Substitutions in an antibody Fv against a tail fiber assembly protein

Target, the tail fiber assembly protein: MAIYFKDGFYHDDFGGFVPKGAVEISEEKYVELLEGQAKGKQIIGDSTGNPVLVEPQPSPAHELKEGEWIISPSKLTALLNEQRAAVWEKIKQNGTIIYAVACM

Starting antibody Fv: VH: QVQLQQPGAELVKPGTSMKLSCKASGYLFTYSYMHWVKQRPGQGLEWIGMIKPQNRYIKYNENFKSKATLTVDKSSSTAYMQFSSLTSEDSAVYYCVRHGLLPPFGLDYGYYWGQGTTLTVSS VL: DIVLTQSPASLAVSLGQRATISCRASESVDQKGNSYMHWYQQKPGQPPKLLIFRASNLESGIPVRFSGSGSRTDFTLTINPVEADDVATYYCHQTRQPPATFGSGTKLEIK

Computed backbone of the complex, before any changes:
Amino acid sequence: MAIYFKDGFYHDDFGGFVPKGAVEISEEKYVELLEGQAKGKQIIGDSTGNPVLVEPQPSPAHELKEGEWIISPSKLTALLNEQRAAVWEKIKQNGTIIYAVACM
Amino acid sequence: QVQLQQPGAELVKPGTSMKLSCKASGYLFTYSYMHWVKQRPGQGLEWIGMIKPQNRYIKYNENFKSKATLTVDKSSSTAYMQFSSLTSEDSAVYYCVRHGLLPPFGLDYGYYWGQGTTLTVSS
Amino acid sequence: DIVLTQSPASLAVSLGQRATISCRASESVDQKGNSYMHWYQQKPGQPPKLLIFRASNLESGIPVRFSGSGSRTDFTLTINPVEADDVATYYCHQTRQPPATFGSGTKLEIK
Repeated sequence: MAIYFKDGFYHDDFGGFVPKGAVEISEEKYVELLEGQAKGKQIIGDSTGNPVLVEPQPSPAHELKEGEWIISPSKLTALLNEQRAAVWEKIKQNGTIIYAVACM
Repeated sequence: QVQLQQPGAELVKPGTSMKLSCKASGYLFTYSYMHWVKQRPGQGLEWIGMIKPQNRYIKYNENFKSKATLTVDKSSSTAYMQFSSLTSEDSAVYYCVRHGLLPPFGLDYGYYWGQGTTLTVSS
Repeated sequence: DIVLTQSPASLAVSLGQRATISCRASESVDQKGNSYMHWYQQKPGQPPKLLIFRASNLESGIPVRFSGSGSRTDFTLTINPVEADDVATYYCHQTRQPPATFGSGTKLEIK
């Protein structure tokens, strides 16, 4: 039984349902990739379409470019705006903030 | 063990839309295929399409592409088939069918059929 | 679409005898040395039950009196000997390419 990868895993039981351009991998490689994902790593396709493990996204402001996590200016702006909004909501809910500090 | 829960029967009026559910358990939902099959009373079987929950890779039978939309909710391990504008021709038993991928820990590749939902479209 | 033509549409066989059901595909269902043709049994009120996968492989828990053969476009399901529990409708099914089509079915009866 062969396993294929193209943004996900497929096997050849349904021969015509494997996406065009999918690359074949071994069962050993499949298990390795799933174990890495269970440990929090991310599976991506490299430049040849082979699946590889990369470190998880460092922050919501990062995007993956050529196997490396790079800060996206637009995502950083969005993250900063969300953080500002969240702080404002906590200020409006003083009782909730006070209780949480008291339990620490 | 693999289980696929489908409602036993649904009665609906023509011209409405609805969503059939298939709740899965006992296997790796993300890594398996989910197929949908139609069977009209006393007639054969028609493959509607399939969806892969991992990346929502979908293939449709062209005859059903304007009639049905396949989706999944990975957090609840549930597959859905949404109908558009029902007619009496849509009255049938609808099966969800799990087709396994290679398991990481010795799970089988088997095909498992739900018990089917009998859909009746009647005025 | 790959059209599957089953014959006969119905079949009456005496207990202990041999039943043979044929399925012809409008184009080859072979790929890389595998034939993506499967056989199902369906009894009233039940979902289909897989008997044979990839032309000739017996599904786990299915009696050895069921067998499949063929390649490319011509496939056969054989039940030998036929037992009373075999009264059902039988379907061939191809998964070589979308849409994954089914045959029209063969109803087996005991005479």

The site lay near the beginning of the target sequence. Its strands carried Tyr4, Tyr10, His11 and Glu24, a loop placed acidic Asp12 and Asp13 beside aromatic Phe14 and Phe17, and a helical stretch supplied Glu27, Tyr30, Leu34 and Gln37.

Antibody residues are marked HC (heavy chain) or LC (light chain) and numbered sequentially along each chain, not by an antibody scheme. Residues without a chain label belong to the target. All structures and effects were obtained by computation, and none was measured experimentally. Each mutant was compared with the parent, meaning the best design up to that point. The first parent, the starting Fv, could not be placed reliably on the target.

1. HC Y31L with HC Y57F left computed binding about the same, and the parent was retained. The substitutions exchanged an aromatic side chain in CDR-H1 for an aliphatic one and removed a hydroxyl from CDR-H2. Neither parent nor mutant had a dependable binding geometry, so their contacts could not be compared.

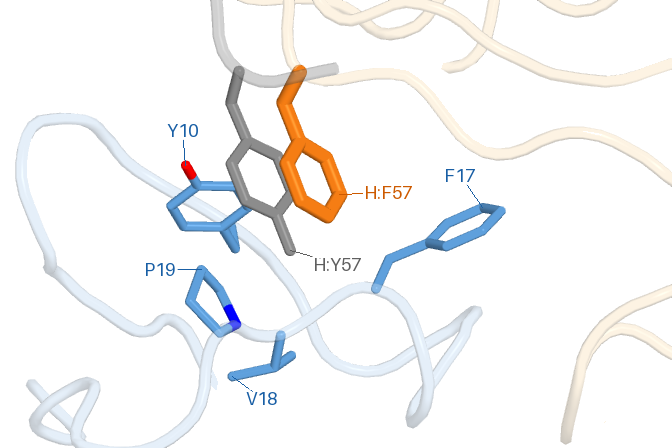
HC Y57F near target Tyr10, Phe17 and Pro19, with the old side chain in gray, the new one in orange and target residues in blue. In every panel, a dashed line is a polar contact in that particular model; some don't hold up in repeat predictions, and the text doesn't count them.

2. The pair HC K52L and LC Q31Y was predicted to strengthen binding, and this mutant became the parent. A defined complex emerged, with HC Leu52 in CDR-H2 resting against Tyr10, while LC Tyr31 in CDR-L1 made no consistent contact. Leucine plausibly offered the aromatic ring a better nonpolar partner than a flexible, charged lysine did, although the two substitutions were not tested separately.

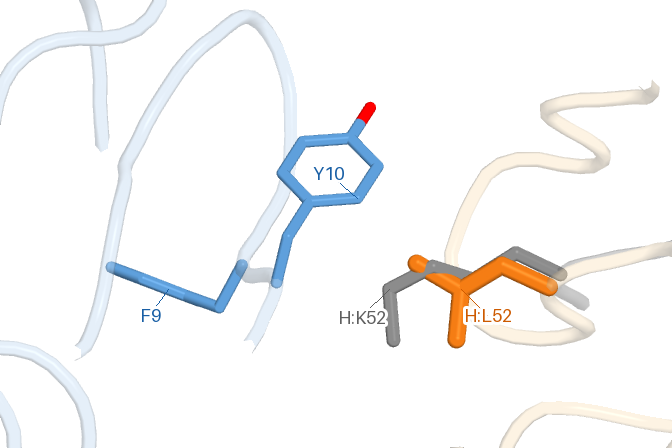
HC K52L beside target Phe9 and Tyr10.

3. With HC Y57A and HC P103G, the modelled interaction got much stronger, and both were carried forward. HC Tyr57 had lain against Tyr10 and Pro19, whereas the smaller alanine met Tyr10 and Phe17. In CDR-H3, HC Pro103 had only grazed Glu27 and Tyr30, and the glycine had no persistent partner. The antibody shifted: HC His35 and HC Trp47 traded Phe17 for Phe14, HC Met50 also gained Phe14, and HC Tyr109 left Asp13. Less bulk and a freer loop backbone may together have let Phe14 settle against the heavy chain.

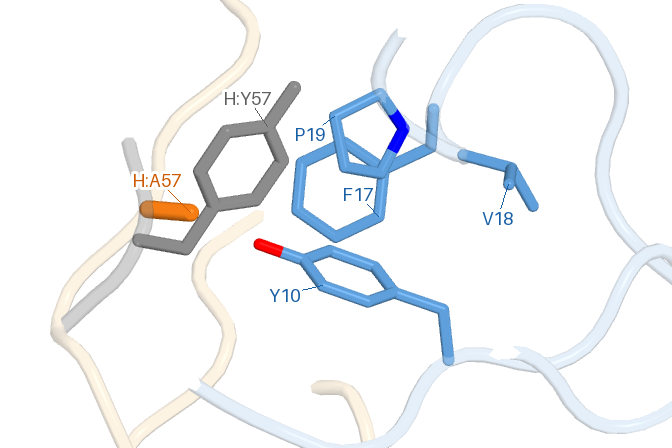
HC Y57A with target Tyr10, Phe17, Val18 and Pro19.

4. HC Y33H and HC N55V were predicted to destabilize the complex severely and were discarded. In the parent, HC Tyr33 contacted Tyr10, His11 and Phe17 and hydrogen-bonded to the His11 backbone, while HC Asn55 bonded to Tyr10 and the Asp7 backbone. The mutant could not be positioned with confidence. Histidine probably covered less of the aromatic cluster, and a valine side chain could form neither of the asparagine's hydrogen bonds.

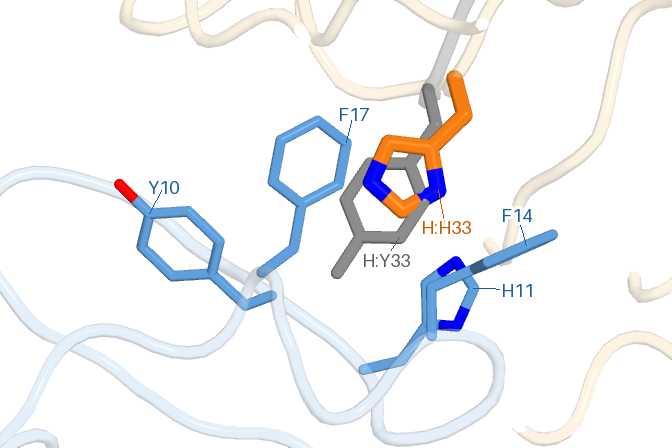
HC Y33H among target Tyr10, His11, Phe14 and Phe17.

5. When HC Q54L was combined with HC L101N, computed binding went down sharply, so the parent stood. HC Gln54 had touched Gly8 and hydrogen-bonded to the Phe9 backbone, and HC Leu101 had sat among Ile3, His11 and Tyr30. No reliable complex was obtained for the mutant. Each substitution reversed the local chemistry, presumably costing a hydrogen bond at one position and putting an amide against a largely nonpolar surface at the other.

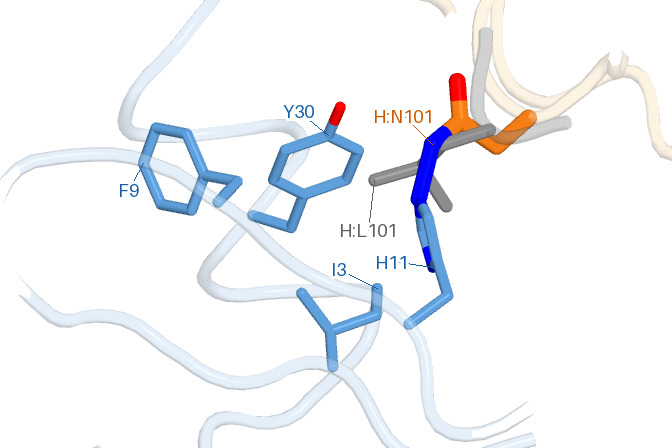
HC L101N with target Ile3, Phe9, His11 and Tyr30.

6. HC K59T plus HC L101I was expected to hurt considerably and was not kept. The long side chain of HC Lys59 had lain against Phe17, and HC Leu101 against Ile3, His11 and Tyr30. Threonine may have been too short to reach the ring, or the branching of isoleucine may have altered the fit. The mutant's placement was too uncertain to distinguish these possibilities.

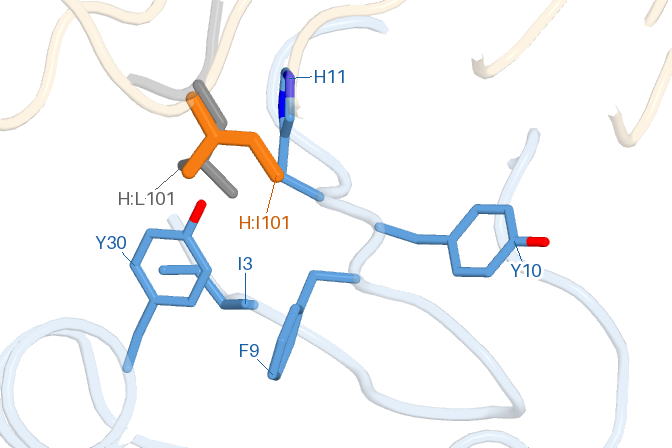
HC L101I near target Ile3, His11 and Tyr30.

7. The mutant carrying HC Y31R and HC N55K had a much weaker modelled interaction and was set aside. HC Tyr31 had engaged the helix, contacting Leu34 and hydrogen-bonding to Gln37, while HC Asn55 had held Tyr10 and the Asp7 backbone. No trustworthy geometry emerged. Although the site was acidic overall, long cationic side chains were probably poor replacements where the contacts involved neutral groups at specific distances.

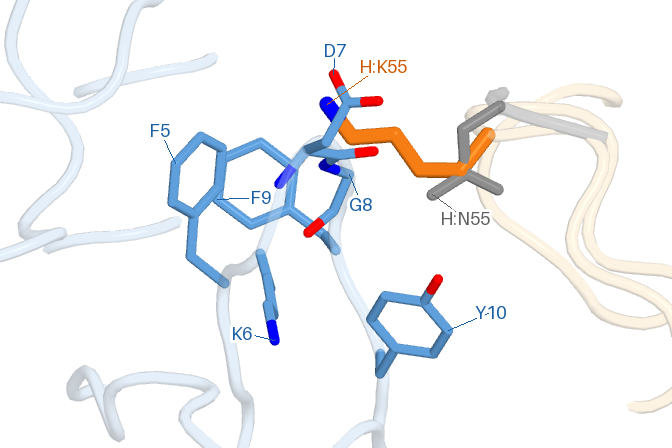
HC N55K, superimposed on the parent's pose, with target residues Phe5 through Tyr10.

8. HC L52N together with HC H99A was predicted to weaken binding greatly, leaving the parent in place. HC Leu52 had bridged Tyr10 and Phe17. HC His99, in CDR-H3, had contacted His11, Asp13 and Phe14 and formed a hydrogen bond with Asp13. The mutant lacked a well-defined binding mode, but a polar amide beside the aromatic rings and the removal of the imidazole were both plausible costs.

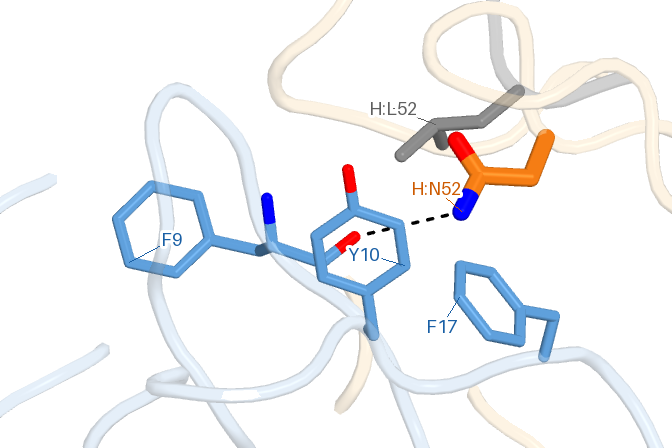
HC L52N beside target Phe9, Tyr10 and Phe17.

9. After HC M50W and HC I58V were introduced, computed binding fell steeply, and neither was retained. Tryptophan touched Phe14 and Phe17 as methionine had, and valine lost only a marginal contact with Phe17. The surroundings changed more. Phe17 left HC Tyr33 and HC Leu52 for HC Trp47 and LC Pro98, and HC Trp47 lost Phe14. The bulky indole may have rearranged the aromatic packing, at a cost that a new hydrogen bond from HC Tyr111 to Asp13 did not offset.

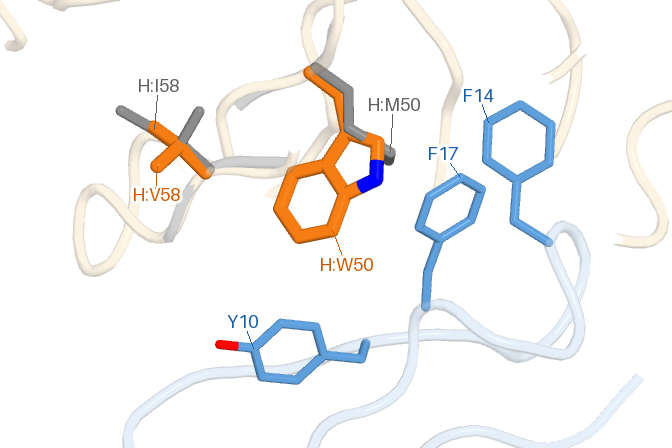
HC M50W and HC I58V with target Tyr10, Phe14 and Phe17.

10. HC A57Y with HC L101I was expected to hurt, and the parent was kept. The restored tyrosine contacted Tyr10 and Pro19 and hydrogen-bonded to the Phe17 backbone. The isoleucine kept His11 and Tyr30 but exchanged Ile3 for Phe9. Meanwhile HC Trp47 and HC Met50 lost Phe14, and Phe17 moved from HC Leu52 to HC Trp47 and LC Pro98. This partly reversed the rearrangement in mutant 3, suggesting that a large ring at HC position 57 interfered with the seating of Phe14.

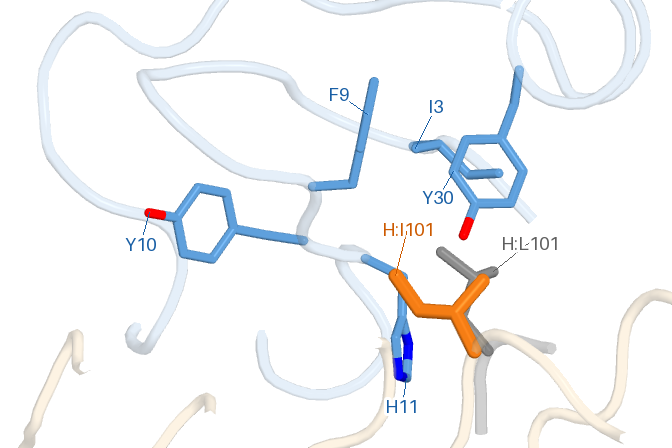
HC L101I alongside target Ile3, Phe9, His11 and Tyr30.

11. Combining HC L52F and LC T95R was predicted to destabilize the complex markedly, and the mutant was dropped. HC Leu52 had fitted against Tyr10 and Phe17, while LC Thr95 in CDR-L3 had touched Phe14 and shared a backbone-to-backbone hydrogen bond with Gly15. Either larger side chain could have crowded the target loop, though the mutant gave no dependable structure in which to check this.

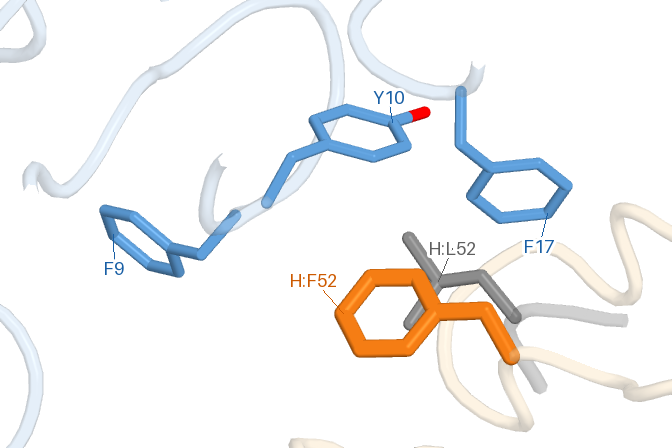
HC L52F near target Phe9, Tyr10 and Phe17.

12. HC Y31S and HC Y33W made the modelled interaction far weaker, so the parent was unchanged. The antibody's position on the target became uncertain. Serine was probably too small to reproduce the contacts of HC Tyr31 with Leu34 and Gln37. Tryptophan remained aromatic, but it was wider than HC Tyr33 and lacked the hydroxyl that had presumably bonded to the His11 backbone.

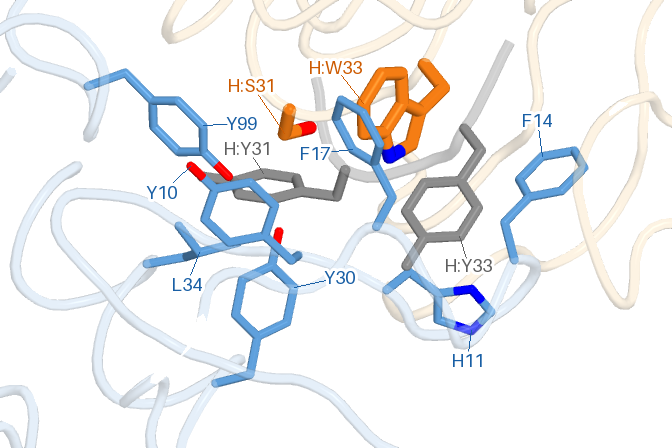
HC Y33W and HC Y31S with target residues including Tyr10, His11, Phe17 and Leu34.

13. With HC L101I and LC K32R, computed binding went up, and this mutant became the parent. HC Ile101 retained His11 and Tyr30 while giving up Ile3. LC Arg32 preserved the lysine's hydrogen bond to Tyr4 and salt bridge to Asp12, and added a salt bridge to Glu24. A broad guanidinium group spanning both carboxylates was the likelier source of the gain, since HC L101I had also appeared in two unfavorable mutants. Neither substitution was tested alone, however.

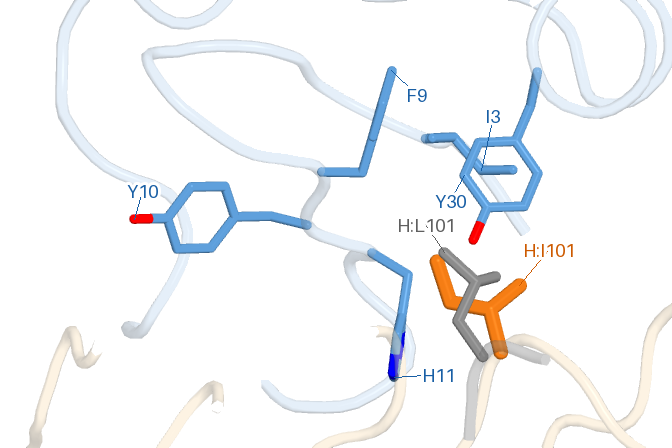
HC L101I with target Ile3, Phe9, Tyr10, His11 and Tyr30.

14. HC Y31P paired with HC Y33F was expected to hurt badly and was not adopted. In the parent, HC Tyr33 lay among Tyr10, His11, Phe14 and Phe17. Phenylalanine preserved the ring but could not make the side-chain hydrogen bond to the His11 backbone. Proline could not replace the bond from HC Tyr31 to Gln37 and may also have distorted CDR-H1. These explanations remained inferences, as the mutant had no reliable placement.

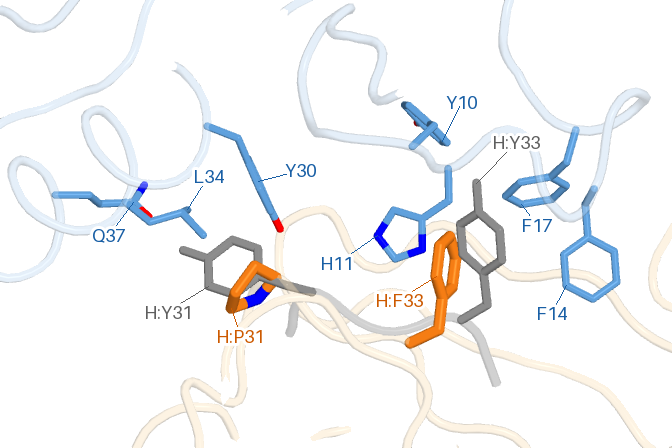
HC Y33F and HC Y31P with target residues including Tyr10, His11, Leu34 and Gln37.

15. HC I58L and LC Y36D were predicted to weaken binding substantially, and both were rejected. HC position 58 only brushed Phe17 with either side chain. LC Tyr36, however, had rested against Asp13, and the aspartate brought a second negative charge close to it, making repulsion a likely cause. HC Tyr31 also lost Leu34 and Gln37, and HC Tyr33 lost Tyr10. New contacts, including a hydrogen bond from LC Tyr31 to Asp12, did not compensate.

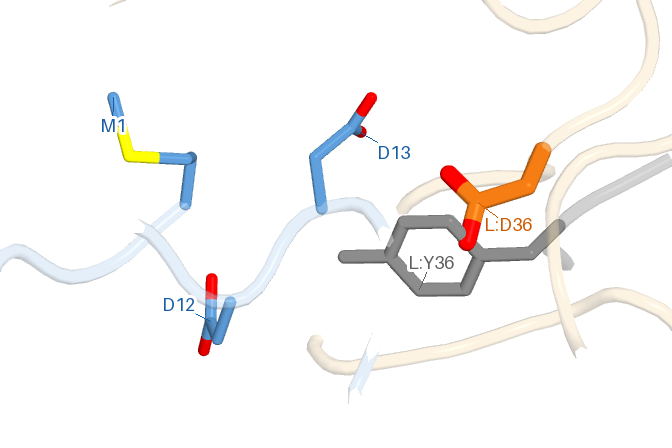
LC Y36D beside target Met1, Asp12 and Asp13.

16. For HC Y109S with LC Y36E, computed binding dropped by a wide margin, and the parent remained. HC Tyr109 had contacted Met1 and His11 and hydrogen-bonded to Glu27, whereas serine made no lasting contact. LC Glu36 again placed a carboxylate near Asp13. Among other rearrangements, HC Tyr33 lost Phe14 and HC Ile101 lost Tyr30. Both the missing aromatic surface and charge repulsion could have contributed.

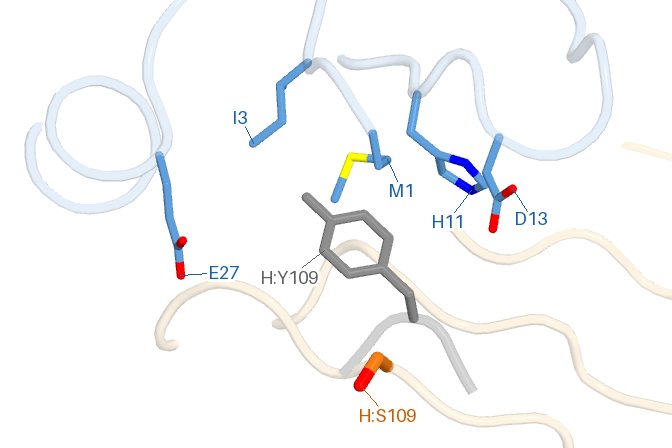
HC Y109S near target Met1, His11, Asp13 and Glu27.

17. HC Y111A and LC T95I were predicted to destabilize the complex strongly and were not carried forward. HC Tyr111 had made only glancing contact with Asp13 and Phe14, which alanine lost. LC Ile95 still touched Phe14, but the backbone hydrogen bond to Gly15 disappeared. The antibody shifted, separating HC Tyr31 from Leu34 and Gln37 and HC Tyr33 from Tyr10. The local changes did not fully explain so large an effect, and either original residue may have helped to position its loop.

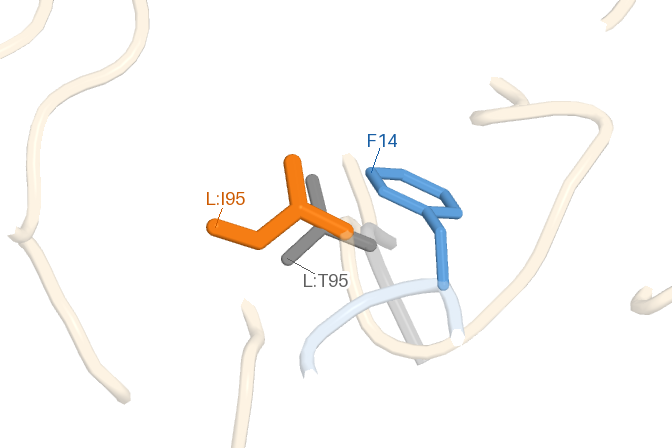
LC T95I beside target Phe14, with the parent superimposed on the mutant's pose.

The best design overall was mutant 13, which carried HC K52L, HC Y57A, HC L101I, HC P103G, LC Q31Y and LC K32R. Its interface was modelled with confidence, and its predicted binding was far stronger than that of the starting Fv.

Final sequence: VH: QVQLQQPGAELVKPGTSMKLSCKASGYLFTYSYMHWVKQRPGQGLEWIGMILPQNRAIKYNENFKSKATLTVDKSSSTAYMQFSSLTSEDSAVYYCVRHGILGPFGLDYGYYWGQGTTLTVSS VL: DIVLTQSPASLAVSLGQRATISCRASESVDYRGNSYMHWYQQKPGQPPKLLIFRASNLESGIPVRFSGSGSRTDFTLTINPVEADDVATYYCHQTRQPPATFGSGTKLEIK

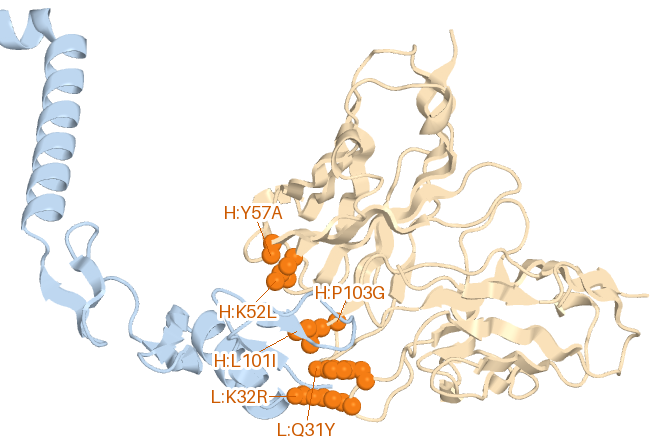
The whole final complex, with the target in pale blue, the antibody in pale orange and side chains that differ from the start as orange spheres.

The predictions favored a closely fitted, largely nonpolar surface around Tyr10, Phe14 and Phe17. HC His35, HC Trp47, HC Met50 and CDR-L3 surrounded Phe14. A medium aliphatic residue at HC position 52 and a small one at HC position 57 met Tyr10 and Phe17, with HC Lys59 alongside Phe17. Tyrosine was preferred at HC positions 31, 33 and 109, where it combined packing with hydrogen bonding, and aliphatic residues at HC positions 101, 102 and 107 covered Tyr30.

Around this core, the models favored hydrogen bonds from HC Gln54, HC Asn55, HC His99 and the LC Thr95 backbone. Positive charge suited positions that directly faced carboxylates: LC Arg32 at Asp12 and Glu24, and LC Arg54 at Asp13. The predictions disfavored acidic residues at LC position 36, added bulk at HC positions 50, 52 and 57 or LC position 95, and replacement of the hydrogen-bonding tyrosines and amides. Because every mutant carried two substitutions, these preferences for individual positions remained inferences.